Designing a nanobody against a Dabb family protein

The starting design is a 124-residue nanobody whose three binding loops, CDR1 to CDR3, sit against a largely helical surface of a Dabb family protein from Clostridioides mangenotii. The structures and binding effects described here are a prediction model's presumably sensible guesses, and none has been measured.

Target sequence: MLSVNINARGGTMVRHVVFWNFDEKASTEEKFISSKKIKVDLENLGKIVNGVIEIKVSINPLSSSNVDIMLDSLFESEEDLINYQNHPEHKKIGEYVKSLMCSRKCFDSKE

Starting nanobody: QVQLVETGGGLVQPGGSLRLSCTASGFTFRFYNMNWVRQAPGKGLEWLSLIEGFRGFTSYADSVKGRFTISRDNAKNTLYLQMNSLQPDDTAVYFCARGILGVFLRGVSGLDHWGQGTQVTVSS

Co-folded model of the target and the binder:
């Protein structure tokens, strides 16, 4: 398949995966409700921001997991990922998530 | 049955302050984002602020940021709005509204239950 590389725009799709763990002070009740809020907010934002192919937030880890929440998302390009992360509503959601979490790990990759 | 009842409205001079209260019943208050919304005479609904139930994270519309403070007391099932530096264009009916679970973004589209409102009038 011939790819056309252009000097303005275009790019390889990118996958953005994020893992979070809740602060140890969070109750089971708080983790349960806040996980649902985070899932709805991030997935809905993905519907209104251009260049998002898919976003899925997983909030029901098996006991073999050592993380509490996973975001798995696919973007049309690295530029689209950057635009999503800089969106004002994403920044507000990020402040909320940061207030609940003690750790964040991220893996971004070309598809 | 979900009920939200606003109190504390009234007449106040420009530059003055008021504190609104909203008493909630019929649901687990701490689970829900709680919101204030207003409707000025002849205008549409304007979302003002929300407060998250567990950690108390807040968000404000630009029109009221710095002048209004949302707070809640989960033990009393009560939501508050402290309004300072009131001006005539703050004249409106003020509504307490409950956010459905999972709606953190600002605006009125995710609000599923509303109080009847309380009138605030800012006038010389």
């Amino acid at each position: 398949m011939l790819s056309v590389n252009i000097n303005a725009r275009g790019g390889t799709m990118v996958r953005h995966v994020v893992f979070w763990n809740f602060d140890e002070k969070a109750s089971t009740e708080e983790k349960f409700i806040s996980s649902k809020k985070i899932k709805v907010d991030l997935e809905n934002l993905g519907k209104i921001v251009n260049g998002v192919i898919e976003i899925k937030v997983s909030i029901n880890p098996l006991s073999s997991s050592n993380v509490d929440i996973m975001l798995d998302s696919l973007f049309e390009s690295e530029e689209d990922l950057i635009n999503y992360q800089n969106h004002p509503e994403h920044k507000k959601i990020g402040e909320y998530v940061k207030s609940l979490m003690c750790s964040r790990k991220c893996f971004d990759s070309k598809e | 049955q979900v009920q939200l009842v606003e109190t504390g409205g009234g007449l106040v001079q420009p530059g003055g302050s008021l504190r609104l209260s909203c008493t909630a019943s019929g649901f687990t208050f701490r689970f829900y984002n709680m919101n204030w919304v207003r409707q000025a005479p002849g205008k549409g609904l304007e979302w003002l602020s929300l407060i998250e139930g567990f950690r108390g994270f807040t968000s404000y519309a630009d029109s009221v940021k710095g002048r209004f403070t949302i707070s809640r007391d989960n033990a009393k099932n009560t939501l508050y709005l402290q309004m300072n530096s009131l001006q005539p264009d703050d004249t409106a009916v003020y509504f307490c509204a409950r956010g459905i679970l999972g709606v953190f973004l600002r605006g009125v589209s995710g609000l599923d239950h509303w109080g009847q409102g309380t009138q605030v009038t800012v006038s010389s």

Residues are numbered sequentially along each chain, not by an antibody scheme. The binder's F31 and F54 lie against target I33, while its N33 and E52 meet target K37. Binder F57 and F104 both rest on target Y96, and binder R30 and R55 form salt bridges with target E29 and E30, respectively. Each step modifies the running best, initially this design.

The first step is L101Y+L105V, in CDR3. L101 grazes target I33 and K37, and L105 just reaches target D41. The calculation strongly disfavors the pair and finds no reliable binding pose. Even light contacts may leave little room for a different shape, though either replacement could be responsible.

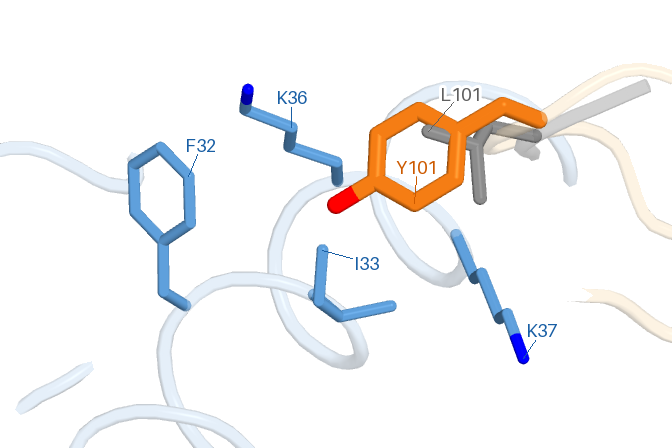
L101Y is overlaid on the earlier pose, with the old side chain gray, the new one orange and target F32, I33, K36 and K37 blue. In every panel, a dashed line is a polar contact in that particular model; the description keeps to bonds found in a majority of the models.

F31Q+F54H changes two rings: F31 in CDR1 lies against target E29 and I33, with a backbone hydrogen bond to K37, and F54 in CDR2 covers target E30 and I33. Binding is predicted to suffer badly, and no convincing complex emerges. The more polar side chains probably make a poor cover for the hydrophobic I33.

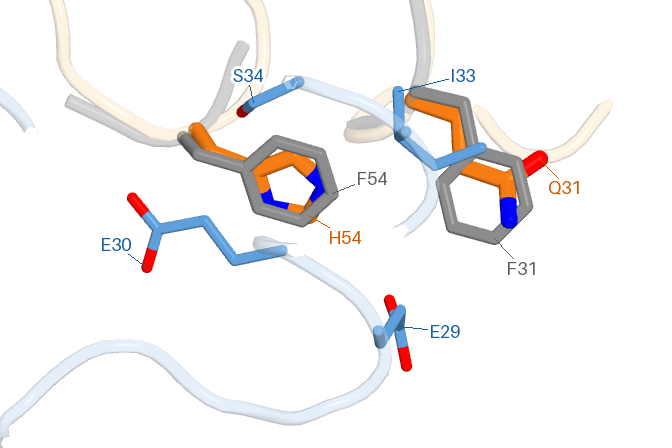
F31Q and F54H appear with target E29, E30, I33 and S34.

Next comes E52D+F104W. E52 in CDR2 forms a salt bridge with target K37 and touches Y96. F104 in CDR3 sits among target D41, K92, I93 and Y96, its backbone hydrogen-bonded to D41. The pair is predicted to improve binding and becomes the running best. D52 keeps the salt bridge, while W104 keeps the hydrogen bond and lies against target K37, D41 and Y96. Elsewhere, binder F57 reaches target S99, binder L101 settles onto target I33, and binder G102 forms a backbone-to-backbone hydrogen bond with target K37, although binder R30 loses its salt bridge. A larger ring and a shorter acid may seat the loops better, but their contributions cannot be separated here.

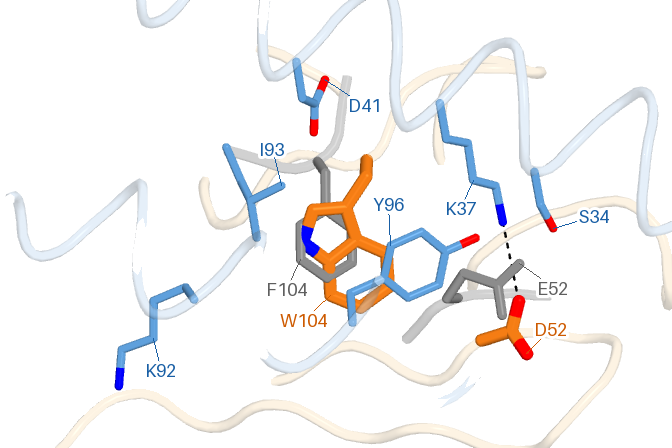
E52D and F104W are shown among target K37, D41, K92, I93 and Y96.

F57Y+W104F adds a hydroxyl to the CDR2 ring touching target E95, Y96 and S99, and shrinks the ring on target K37, D41 and Y96. The calculation disfavors this step. Y57 hydrogen-bonds to the backbone of target K92 but packs only against Y96, which F104 no longer touches. Backbone hydrogen bonds from binder positions 102, 104 and 105 also disappear, suggesting that the new bond does not repay a loosened CDR3.

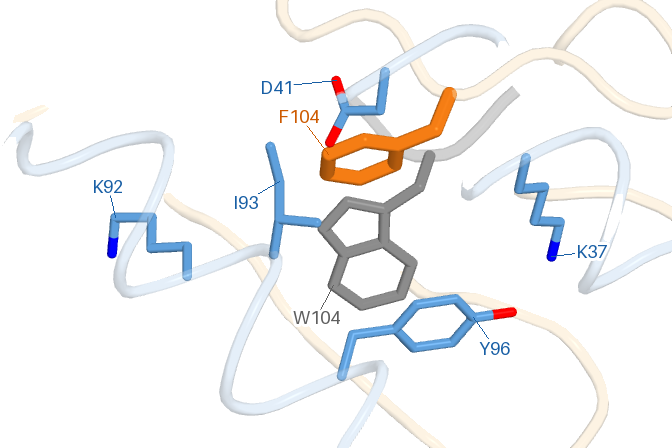
W104F is shown with target K37, D41, K92, I93 and Y96.

R106E reverses a charge in CDR3. In the running best, R106 pairs with target E89 and lies against the similarly positive K92. The predicted impairment is large, leaving no dependable pose. Glutamate might suit K92, but it would face another acid in E89, which may cost more than it gains.

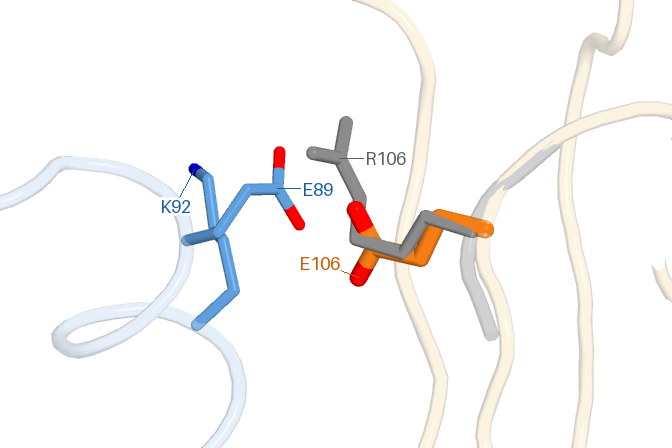
R106E is overlaid on the earlier pose beside target E89 and K92.

F54L+F57P replaces the CDR2 rings that cover target E29, E30 and I33 on one side and E95, Y96 and S99 on the other. The calculation heavily disfavors the combination and cannot place the nanobody with confidence. Lost aromatic surface is a plausible cause, and proline may also distort the backbone.

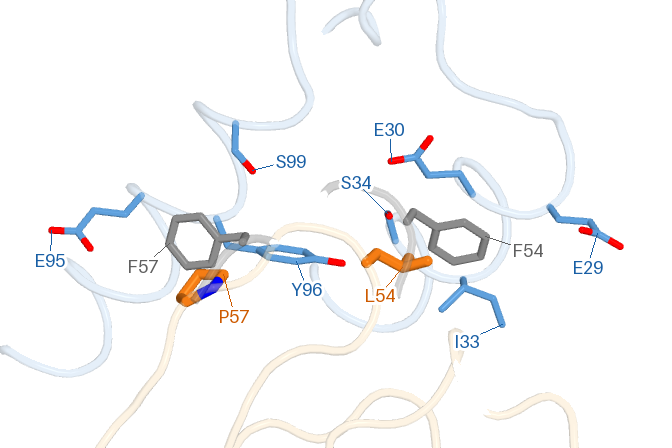
F54L and F57P appear with target E29, E30, I33, E95, Y96 and S99.

V103N alters a CDR3 residue that only brushes target K37, V40 and D41. It is predicted to impair binding severely, with no settled pose. Such slight contacts do not explain the result, though asparagine may favor another loop shape or be costly to shield from water.

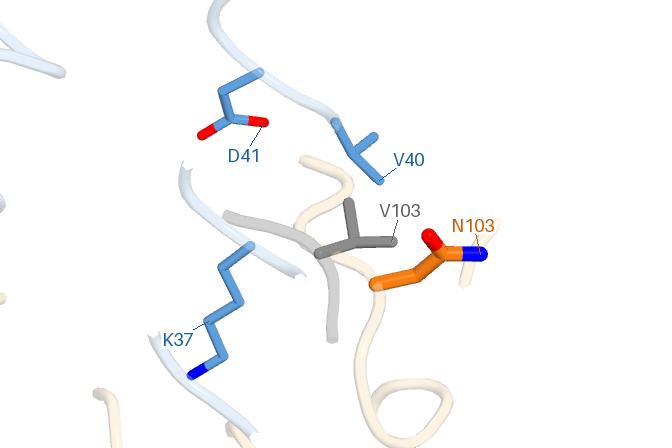
V103N is shown near target K37, V40 and D41.

F54Y+L105Y introduces two tyrosines. F54 rests on target E29, E30 and I33, while the L105 backbone hydrogen-bonds to target D41. This step is strongly disfavored by the calculation, and the pose becomes uncertain. Either the hydroxyl at 54 or the bulk at 105 could be at fault.

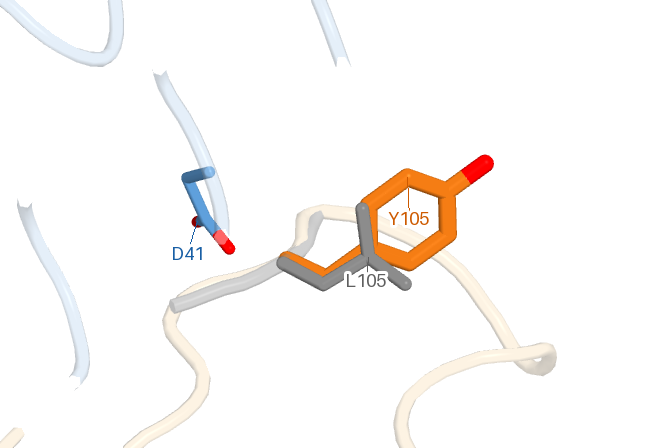
L105Y is overlaid on the earlier pose next to target D41.

F54K changes only the ring over target E29, E30 and I33. Predicted binding falls sharply, and no reliable arrangement is found. Although lysine could pair with the glutamates, this site seems to need a flat, nonpolar face against I33 and the acids' carbon chains.

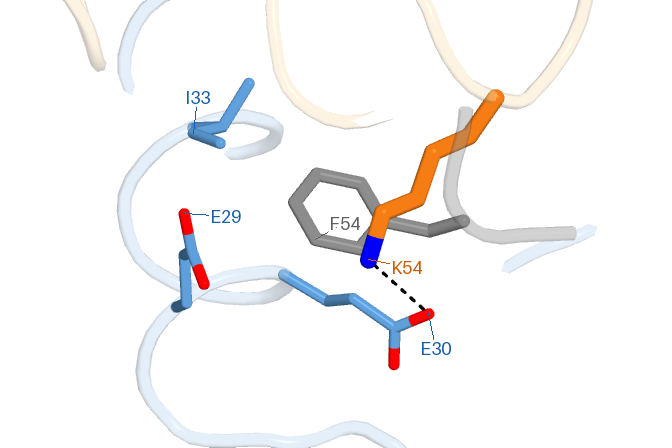
F54K is shown with target E29, E30 and I33.

N33D puts an acid in CDR1 where asparagine hydrogen-bonds to target K37. The calculation favors the replacement, and it joins the running best. D33 now forms a salt bridge with K37, and binder L105 gains contact with target K92. Binder D52 gives up its own bridge to K37, and the backbones of binder W104 and L105 lose their bonds to target D41. Aspartate adds charge with little change in shape, and position 33 may be the better place from which to meet the lysine.

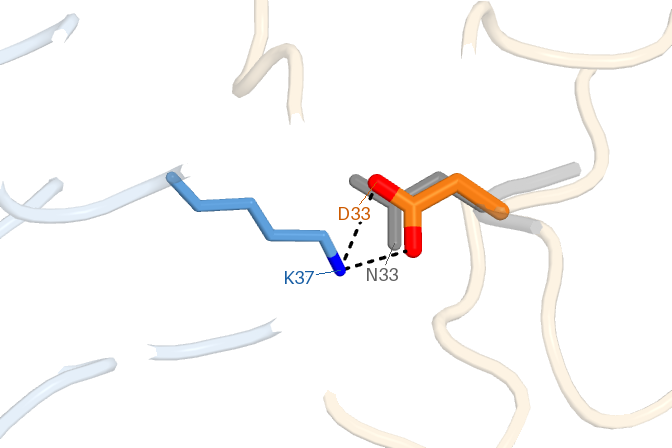
N33D is shown beside target K37.

W104F, now on its own, shrinks the ring lying against target K37, D41, I93 and Y96. Predicted binding is essentially unchanged, so W104 stays. F104 keeps these contacts except I93, and binder G102 loses its backbone bond to target K37. Either aromatic ring appears adequate in this setting, a reason for caution in crediting the earlier gain to tryptophan alone.

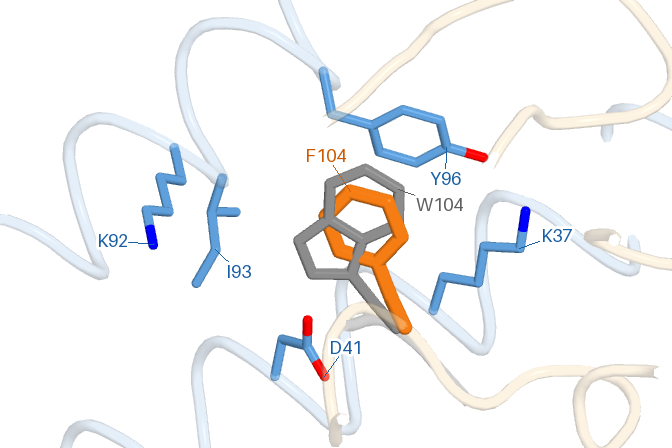
W104F appears among target K37, D41, K92, I93 and Y96.

L101V shortens the CDR3 side chain resting on target I33. It is disfavored by the calculation. V101 still touches I33, but binder L105 leaves target K92. Valine branches closer to the backbone than leucine does, so it may shift the loop and disturb packing further along.

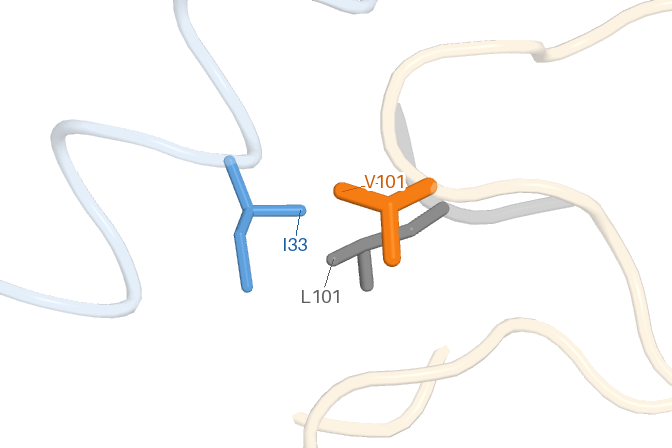
L101V is shown against target I33.

F57R+W104T replaces the ring on target E95 and Y96 together with the ring on target K37, D41, I93 and Y96. A large loss of binding is predicted, without a trustworthy pose. Any attraction between arginine and E95 probably cannot make up for removing both rings from around Y96.

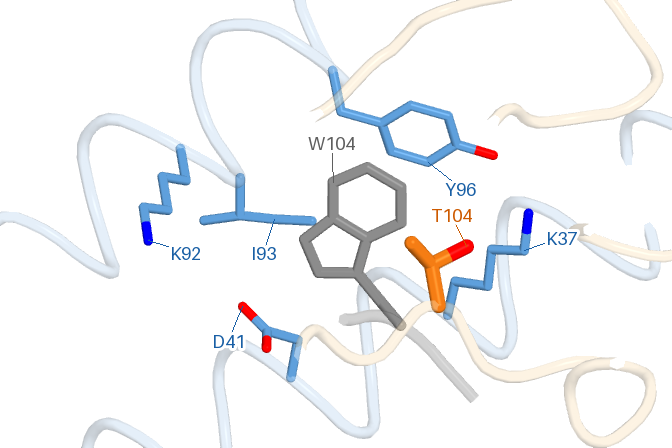
W104T is overlaid on the earlier pose with target K37, D41, K92, I93 and Y96.

F31H+G102R involves CDR1 and CDR3. F31 touches target E29 and I33, and G102 shares a backbone hydrogen bond with target K37. The calculation strongly disfavors the pair and yields no clear docking position. Arginine may not fit where glycine lets the backbones approach, and histidine may cover I33 less well.

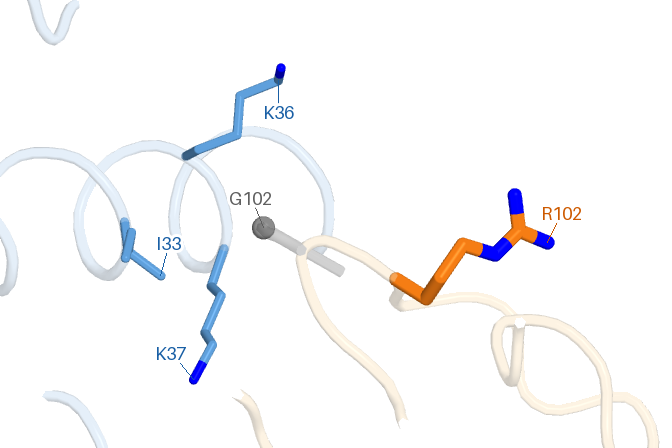
G102R is overlaid on the earlier pose near target I33, K36 and K37.

D52N+F57Y makes two replacements in CDR2. D52 now only skims target K37 and Y96, while F57 lies on target E95 and Y96. Together they are predicted to impair binding greatly, and the nanobody has no well-defined placement. The charge at 52 might still matter near K37, even without a direct salt bridge.

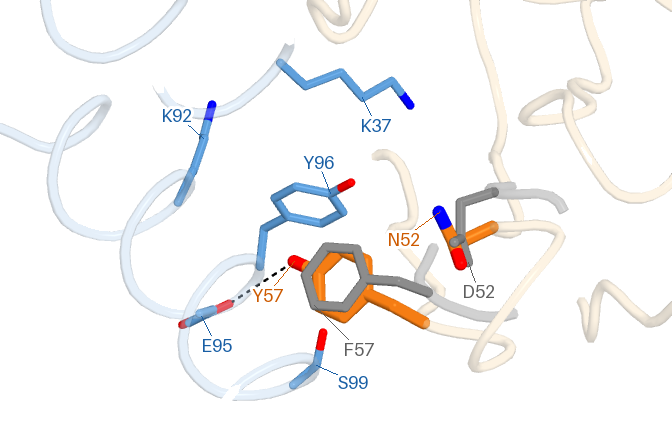
D52N and F57Y appear with target K37, K92, E95, Y96 and S99.

F57Y alone adds the hydroxyl to that same ring on target E95 and Y96. The replacement is predicted to impair binding. Y57 touches the same residues, so the contacts offer no explanation. The loss is smaller than with D52N+F57Y, which suggests that neutralizing D52 does additional harm in that pair.

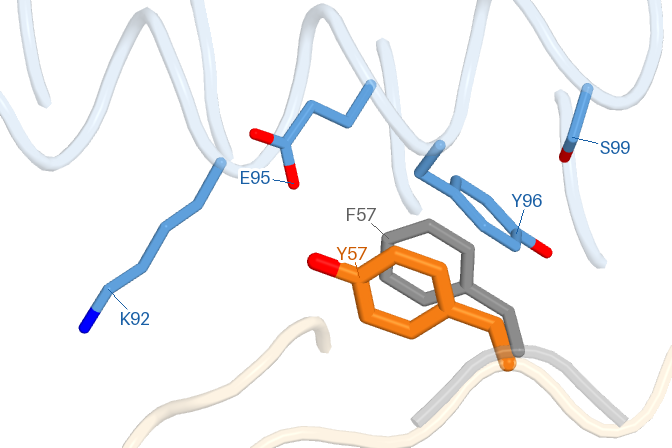
F57Y is shown with target K92, E95, Y96 and S99.

L105Y alone enlarges the side chain touching target K92. The calculation is about neutral, and L105 is retained. Y105 makes no lasting target contact, binder D52 regains its bridge to target K37, and binder K65 and R106 approach the like-charged target K92. These changes may offset one another. The tolerance also points toward F54Y as the problem in F54Y+L105Y, although that step starts from a different running best.

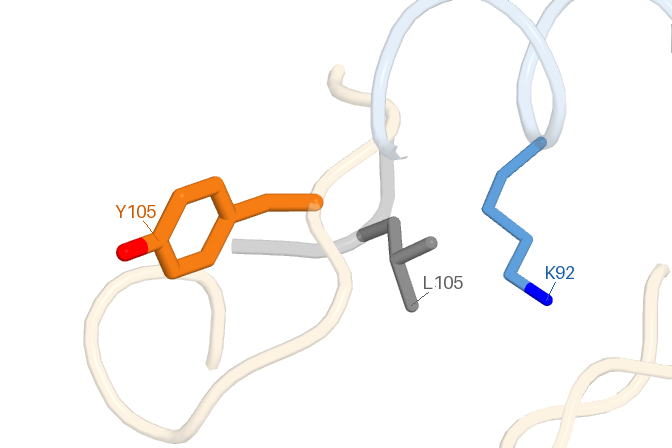
L105Y is shown near target K92.

The best design overall carries N33D+E52D+F104W and is predicted to bind far better than the start, with a confidently modelled interface.

Final nanobody: QVQLVETGGGLVQPGGSLRLSCTASGFTFRFYDMNWVRQAPGKGLEWLSLIDGFRGFTSYADSVKGRFTISRDNAKNTLYLQMNSLQPDDTAVYFCARGILGVWLRGVSGLDHWGQGTQVTVSS

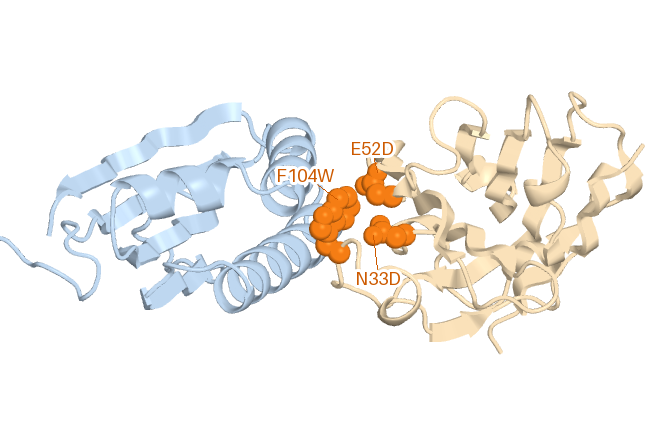
The final complex shows the target in pale blue and the binder in pale orange, with N33D, E52D and F104W as orange spheres.

On this target, the predictions favor nonpolar packing around an acidic partner for K37. Binder F31, F54 and L101 cover target I33, while binder F57 and W104 rest on target Y96. Phenylalanine is preferred among the residues tried at 54 and 57, leucine is preferred to valine at 101, and either tryptophan or phenylalanine serves at 104. Binder D33 pairs with target K37, with D52 probably supporting it and G102 bonding to its backbone. The binder's arginines meet target acids: R55 pairs with D23 and E30, and R106 with D41 in the final model.

The predictions argue against lysine at binder position 54, tyrosine at 57, asparagine at 103 and glutamate at 106. Paired replacements suggest, less firmly, avoiding polar residues at 31 and 104, a neutral residue at 52 and bulk at 102. Position 105 tolerates tyrosine, but a light contact is no assurance that a position is free to change.